Scientist: The target is a helix-turn-helix transcriptional regulator from Hyphomicrobiales: MGKFKTSRGPEKIANLSLRERECLLWVARGKSSWGIGVILGISENTVNFHIKNVMRKLEVTSRTVAAMKAVEFGIIEL

The starting antibody Fv, numbered sequentially along its heavy (H:) and light (L:) chains, is: VH: QVQLVQSGAEVKKPGSSVKVSCKASGGTFRLSIISWVRQAPGQGLEWMGGINIEYGTVNYAQKFQGRVTITADESTSTAYMELSSLRSEDTAVYYCARHGRKKIGEFSRFIAALGIWGQGTTVTVSS VL: QSALTQPASVSASPGQSITISCTGTSSDSERFNFLSWYQQHPGKAPKLLIFDVSKRPSGVSHRFSGSKSGNTASLTISGLQAEDEADYYCSSVDRSQRIVFGTGTKVTVL

Here is the predicted structure of the unmutated complex.
């Protein structure tokens, strides 16, 4: 599994908030939005809001692809 | 190290309110999730609600919605549970408890389990 | 509301093993990933024994183990001792992210 601390990543990936990165970590670990809500102590709706923002920022239509990109670019680690 | 110390026993009349305090020491209060659990004499454990202090959000058990208010004061590291319109069936021991927490890299996760409990506060509601 | 059903009581002699079941009314296996067990002696606050199905906090005896299968979680106490005489509760999270406790089991050491 690669750790990428490059000076050249998509600017939108570099702009993910802490909460967005937290949600994305658990998406990458296979958790549902409900499960992420339990893990972070926030509502499922709040989790969905963060994931929708991430998908918009990364210009993807899948939360799985969003998580894979974040791992690839070193924004989260498994 | 982390301890939760609750306010003392109370005797209340039906129709009144009670406010129980839960003071935390030995940890980072702002990053805590605190739950309130009660136990009537001879009965099981009943979750009343909880507060995520960092986010300032509360979640209440449906049974208590409208009668319970859970708050926190960061300056004193104290959580509160207030139960209104008391009835005799509200006679119980009231516990505060803190959810476990585990670090994962730069992030942390909460554990649904309640790892640290206060000593309990007995509330007796009698005519 | 989701209920977690436990047997009302279980008894055995010292040295034996017992298993306490905790059964949900819905088959949402994901919520059982957050299942925990508590021990409570008379007059005392509950003590966490098991979290996340099978994990023991530091200081909890290896005689306590947890597992799940489908809609049922189990707590096993091996090598039963007198101090294990207590009430035991399972707990999990419902679909609205609210904590739910099981009905409780009194363990008697004969």
């Amino acid at each position: 599994m690669g750790k990428f601390k490059t000076s050249r990543g998509p600017e939108k990936i570099a702009n993910l908030s802490l909460r967005e990165r937290e949600c994305l970590l658990w998406v990458a670990r296979g958790k549902s939005s409900w499960g992420i809500g339990v893990i972070l102590g926030i509502s499922e709706n709040t989790v969905n809001f963060h994931i929708k923002n991430v998908m918009r920022k990364l210009e993807v239509t899948s939360r799985t692809v969003a998580a894979m990109k974040a791992v690839e670019f070193g924004i989260i680690e498994l | 190290q982390v301890q939760l110390v609750q306010s003392g026993a109370e005797v209340k009349k039906p129709g009144s309110s009670v406010k129980v305090s839960c003071k935390a020491s030995g940890g980072t209060f702002r990053l805590s999730i605190i739950s309130w659990v009660r136990q009537a004499p001879g009965q099981g454990l009943e979750w009343m609600g909880g507060i995520n202090i960092e986010y300032g959000t509360v979640n209440y058990a449906q049974k208590f919605q409208g009668r319970v208010t859970i708050t926190a004061d960061e300056s004193t590291s104290t959580a509160y549970m207030e139960l209104s319109s008391l009835r005799s069936e509200d006679t119980a021991v009231y516990y505060c408890a803190r959810h476990g927490r585990k670090k994962i890299g730069e992030f942390s996760r909460f554990i649904a389990a309640l790892g640290i409990w206060g000593q309990g506060t007995t509330v007796t509601v009698s005519s | 509301q989701s209920a977690l059903t436990q047997p009302a009581s279980v008894s055995a002699s010292p040295g034996q093993s017992i298993t306490i079941s905790c059964t949900g009314t819905s088959s949402d296996s994901e919520r059982f990933n957050f299942l925990s067990w508590y021990q409570q002696h008379p007059g005392k606050a509950p003590k966490l024994l098991i979290f996340d199905v099978s994990k023991r906090p530091s200081g909890v005896s290896h005689r306590f183990s947890g597992s799940k299968s489908g809609n049922t979680a189990s707590l096993t106490i091996s090598g039963l001792q007198a101090e294990d005489e207590a009430d035991y509760y399972c707990s999990s999270v419902d679909r609205s992210q609210r904590i739910v406790f099981g009905t409780g089991t009194k363990v008697t050491v004969l």

Colleague: All structures and binding outcomes here are computed predictions, not assay measurements.

Scientist: Suppose the starting design acquires L:E30R. Which way would binding move?

Colleague: Downward, most likely. In CDR-L1, L:E30 hydrogen-bonds to target S32 and rests against target W34. Arginine still reaches the tryptophan but loses the bond, probably because it cannot replace glutamate as an acceptor. The starting sequence remains the working design.

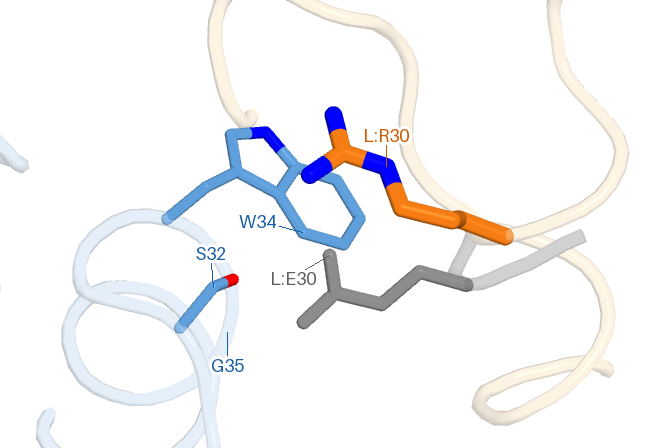
L:E30R is shown with the old side chain in gray, the new one in orange, and target S32, W34 and G35 in blue. Here and below, any dashes link polar atoms that lie close in one sampled model; the text goes by what most predictions agree on, which may be fewer bonds.

Scientist: Does L:Q97K reduce binding?

Colleague: No, predicted binding holds. In CDR-L3, L:Q97 hydrogen-bonds to the backbone of target W34, I42 and E44 and touches W34, G37 and S43. Lysine keeps the I42 bond and meets target V38, while L:V93 loses V38 and L:D94 loses its bond to W34. A long, flexible donor seems an adequate stand-in, but without a gain, glutamine stays.

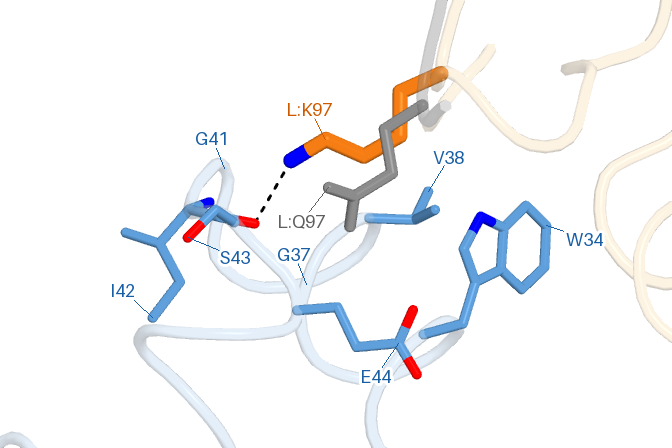
L:Q97K is shown with target W34, V38, I42 and E44.

Scientist: Estimate whether L:Q97F improves, impairs or maintains binding.

Colleague: It likely impairs it. Phenylalanine cannot be placed reliably, so its contacts are unknown. Its ring cannot donate the hydrogen bonds that glutamine and lysine offer the target backbone, which may explain the loss.

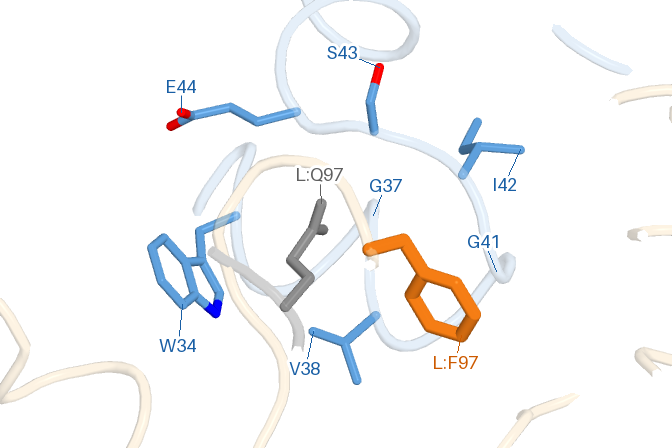
L:Q97F is shown with target W34, G37, I42 and E44.

Scientist: How would binding shift with H:R109L?

Colleague: It would probably not shift. At this CDR-H3 position, both arginine and leucine lie against target W26 and I39. That suggests arginine contributes nonpolar surface and its charge is dispensable. The substitution is not kept.

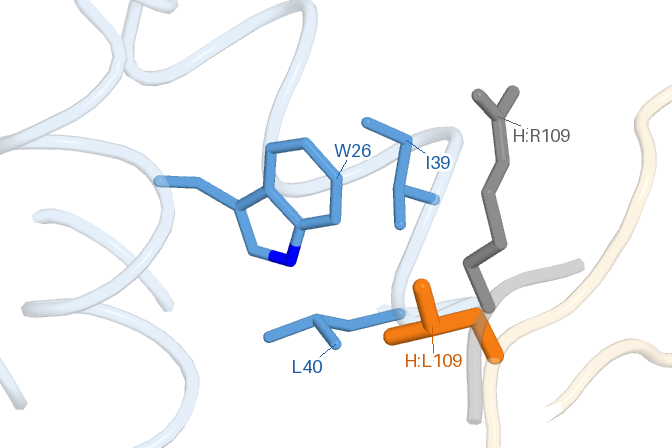
H:R109L is shown with target W26, I39 and L40.

Scientist: Which direction does binding move with L:R31S?

Colleague: Nowhere; the prediction stays flat. Serine touches target W34 from CDR-L1, as arginine does, so a long, charged side chain appears unnecessary here. The working design is unchanged.

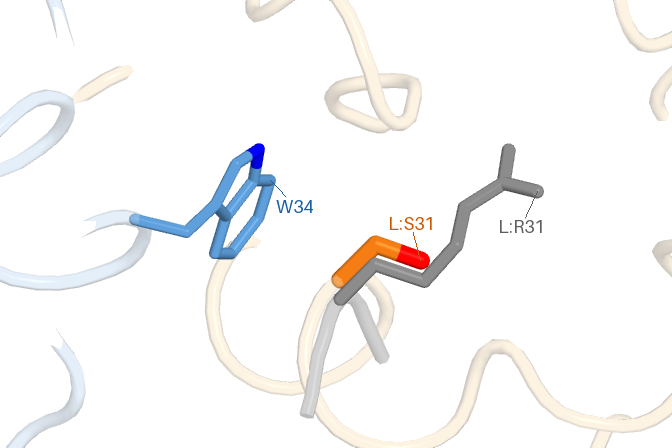
L:R31S is shown with target W34.

Scientist: If the working design acquires L:Q97V, where would binding go?

Colleague: Sharply downward, most likely. Valine's placement is uncertain, so I can only infer why. Short, branched and nonpolar, it seems ill suited to reach the target backbone, and its side chain cannot replace glutamine's hydrogen bonds.

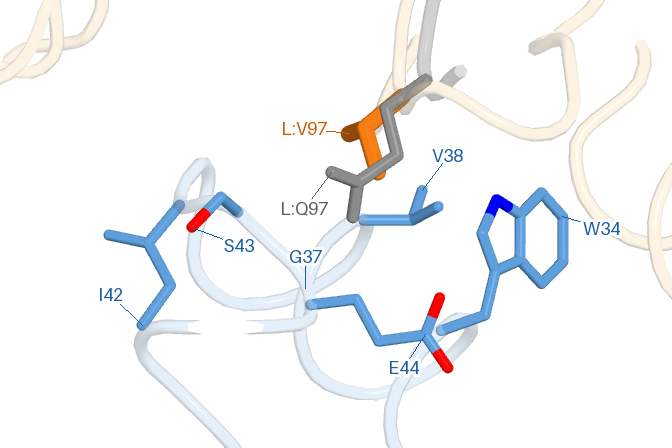
L:Q97V is shown with target W34, G37, I42 and E44.

Scientist: Does H:R109Y reduce binding?

Colleague: No, it is predicted to increase it. Tyrosine keeps the contacts with target W26 and I39. Meanwhile H:I104 gains contact with target R29 and H:F110 settles against I39, although L:Q97 loses its bond to the backbone of target E44. Since leucine brings no gain, the broad aromatic ring may seat the loop better than nonpolar character alone can. H:R109Y enters the working design.

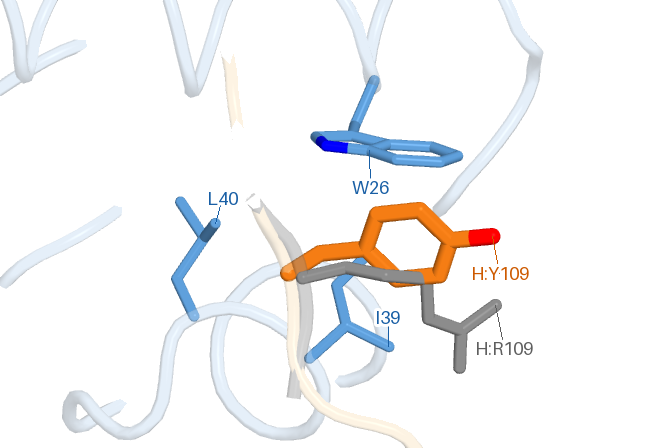
H:R109Y is shown with target W26, I39 and L40.

Scientist: What is your estimate for H:G115D: improved, impaired or maintained binding?

Colleague: Likely improved. Neither glycine nor aspartate makes lasting contact with the target from this CDR-H3 position, so the contacts don't explain it. Replacing a flexible glycine might steady the loop, but that is conjecture. The working design now carries H:R109Y+H:G115D.

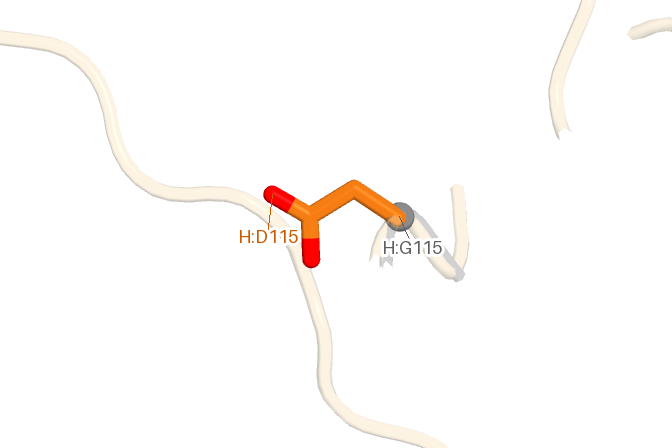
H:G115D is shown with no target residue near enough to draw.

Scientist: How would binding shift if the binder took on H:T28N?

Colleague: Probably not at all. This CDR-H1 position has no persistent contact with the target as either threonine or asparagine, so the polar swap presumably has little to disturb. Threonine stays.

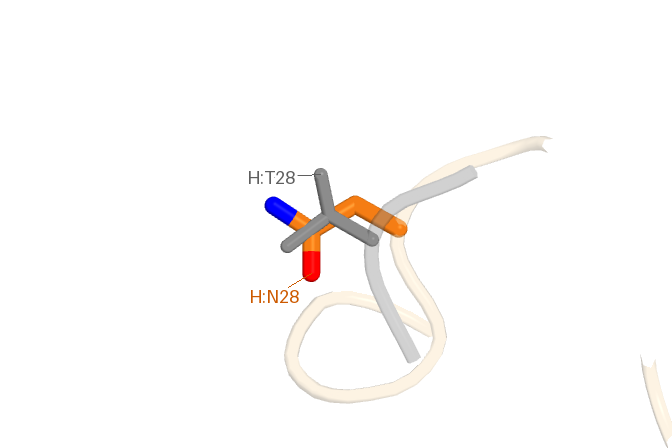
H:T28N is shown with no target residue within drawing range.

Scientist: Which way does binding move with H:I104V?

Colleague: It is expected to stay level. In CDR-H3, isoleucine touches target W26 and R29, while the shorter valine reaches only W26. The R29 contact therefore seems to add little by itself. Isoleucine is retained.

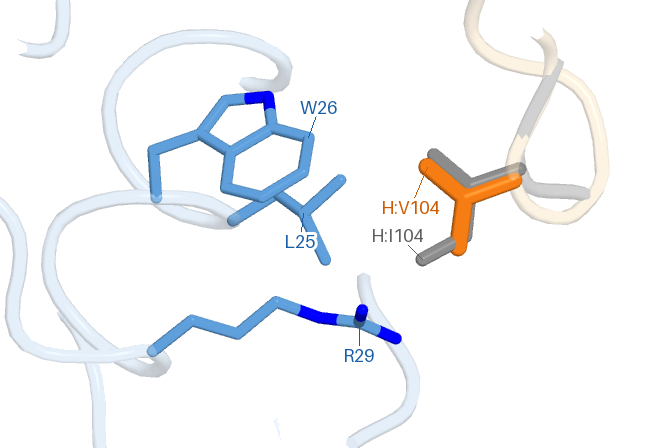
H:I104V is shown with target L25, W26 and R29.

Scientist: Suppose this round brings L:D94S. Where would binding move?

Colleague: Probably nowhere. This CDR-L3 residue hydrogen-bonds to target W34 through its own backbone, and serine does the same. The side chain apparently matters little for that bond, and aspartate stays.

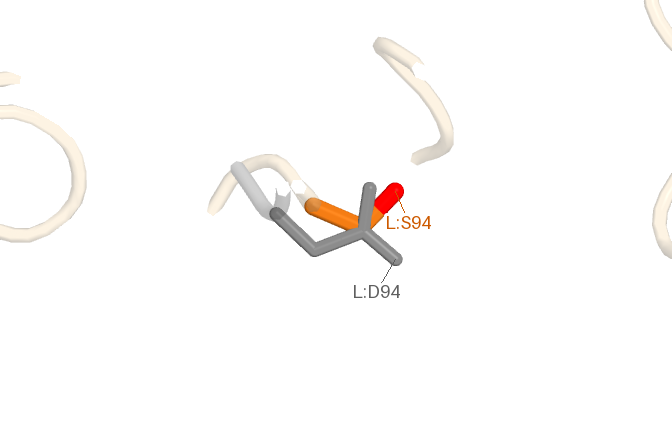
L:D94S is shown without any target residue drawn.

Scientist: Does H:F110D reduce binding?

Colleague: Yes, the predicted drop is large. In CDR-H3, H:F110 forms a backbone-to-backbone hydrogen bond with target I39 and nestles against I39 and L40. Aspartate keeps the bond but loses the packing, and its charge probably suits that greasy patch poorly. A new salt bridge from H:E54 to target R19 and a contact from L:Q97 to target G37 do not compensate.

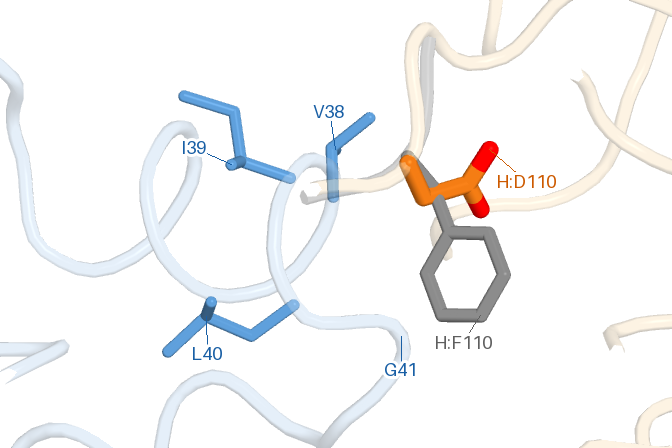
H:F110D is shown with target V38, I39, L40 and G41.

Scientist: Would you estimate that L:R95V improves, impairs or maintains binding?

Colleague: It likely maintains it. This CDR-L3 arginine leans on target W34, bonds to it through its own backbone, and forms a salt bridge with target E44. Valine keeps only the backbone bond, and L:Q97 also loses its bond to target I42. The contacts don't explain why these losses cost so little. Arginine stays.

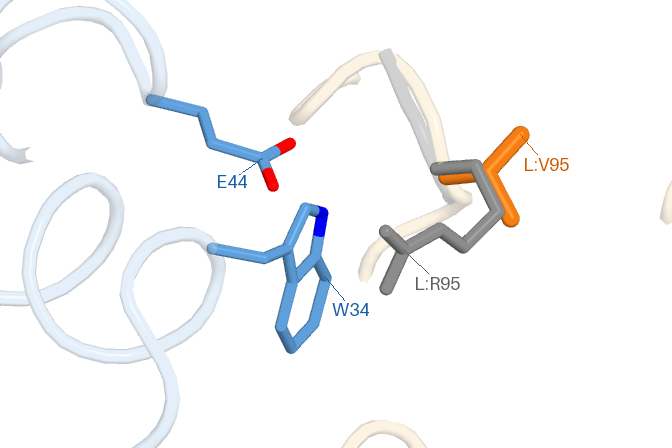
L:R95V is shown with target W34 and E44.

Scientist: How would binding respond to H:F107Y?

Colleague: It would probably hold steady. Either ring sits against target L18, R21, E22 and L25 from CDR-H3, so this helix face appears to tolerate the added hydroxyl. H:E106 loses its salt bridge to R21 with no evident net cost. Phenylalanine is retained.

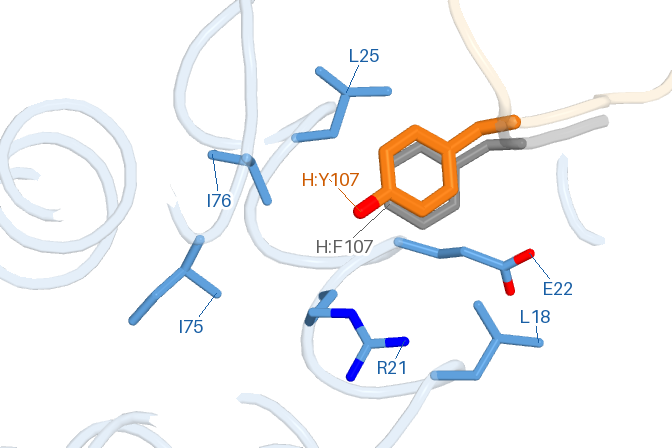
H:F107Y is shown with target L18, R21, E22 and L25.

Scientist: Which direction does binding take with H:Y55D?

Colleague: It stays flat in the prediction. In CDR-H2, tyrosine hydrogen-bonds to target R19 and lies against R19 and I42. Aspartate only grazes I42, and L:Q97 loses a contact with target V38. Attraction between aspartate and R19 might offset the losses, though no salt bridge appears. Tyrosine stays.

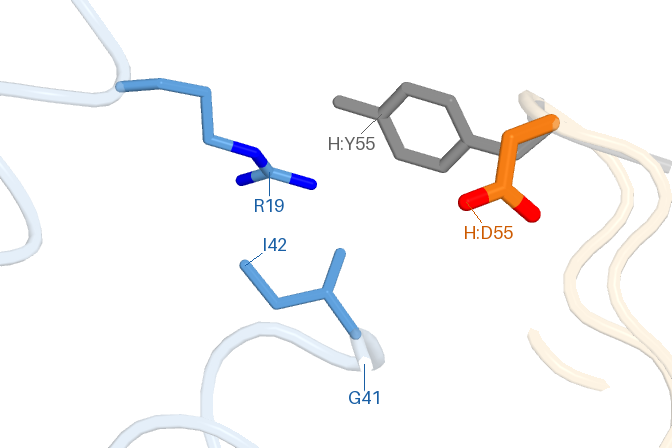
H:Y55D is shown with target R19, G41 and I42.

Scientist: If the working design acquires H:F110L, which way would binding move?

Colleague: Steeply downward, most likely. Leucine preserves both the backbone bond and the packing with target I39, but no longer reaches target L40. The salt bridge from H:E54 to target R19 appears again without rescuing it. Both leucine and aspartate lose L40, which suggests that the ring's reach and shape matter beyond being nonpolar.

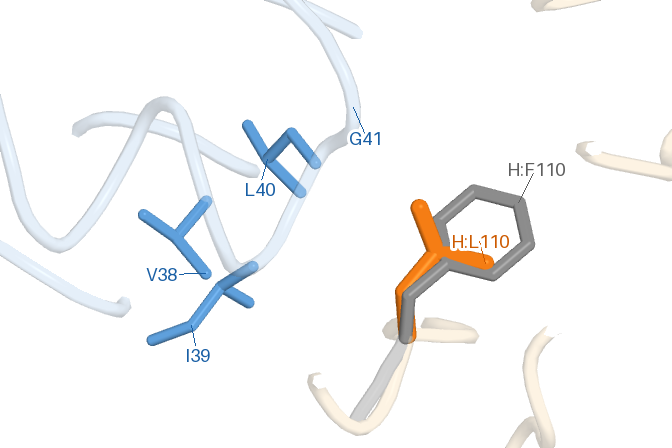
H:F110L is shown with target V38, I39, L40 and G41.

Scientist: Which design comes out best overall?

Colleague: The one carrying H:R109Y+H:G115D. It is predicted to bind far better than the start, with moderate confidence in the modelled interface. Its sequence is: VH: QVQLVQSGAEVKKPGSSVKVSCKASGGTFRLSIISWVRQAPGQGLEWMGGINIEYGTVNYAQKFQGRVTITADESTSTAYMELSSLRSEDTAVYYCARHGRKKIGEFSYFIAALDIWGQGTTVTVSS VL: QSALTQPASVSASPGQSITISCTGTSSDSERFNFLSWYQQHPGKAPKLLIFDVSKRPSGVSHRFSGSKSGNTASLTISGLQAEDEADYYCSSVDRSQRIVFGTGTKVTVL

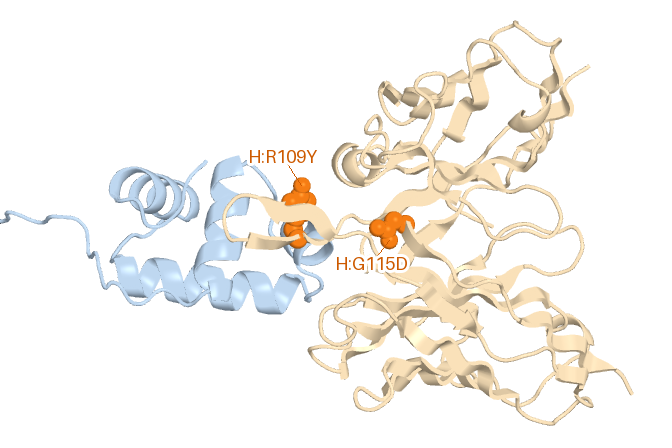
The whole complex is shown with the target in pale blue, the binder in pale orange, and the H:R109Y+H:G115D side chains as orange spheres.

Scientist: What does this target want from a binder?

Colleague: The predictions favor aromatic CDR-H3 side chains against the target's nonpolar W26, I39 and L40: tyrosine at H:109 and, above all, phenylalanine at H:110. Either ring serves at H:107, along the target helix from L18 to L25. They also favor aspartate over glycine at H:115, for reasons the contacts leave open.

Around target W34, they favor light-chain hydrogen bonding: an acceptor such as glutamate at L:30 for target S32, and a long, polar donor, glutamine or lysine, at L:97 for the target backbone. The individual substitutions at H:28, H:55, H:104, L:31, L:94 and L:95 look tolerated but offer no gain. To preserve predicted binding, avoid arginine at L:30, phenylalanine and especially valine at L:97, and smaller replacements such as aspartate or leucine for the ring at H:110.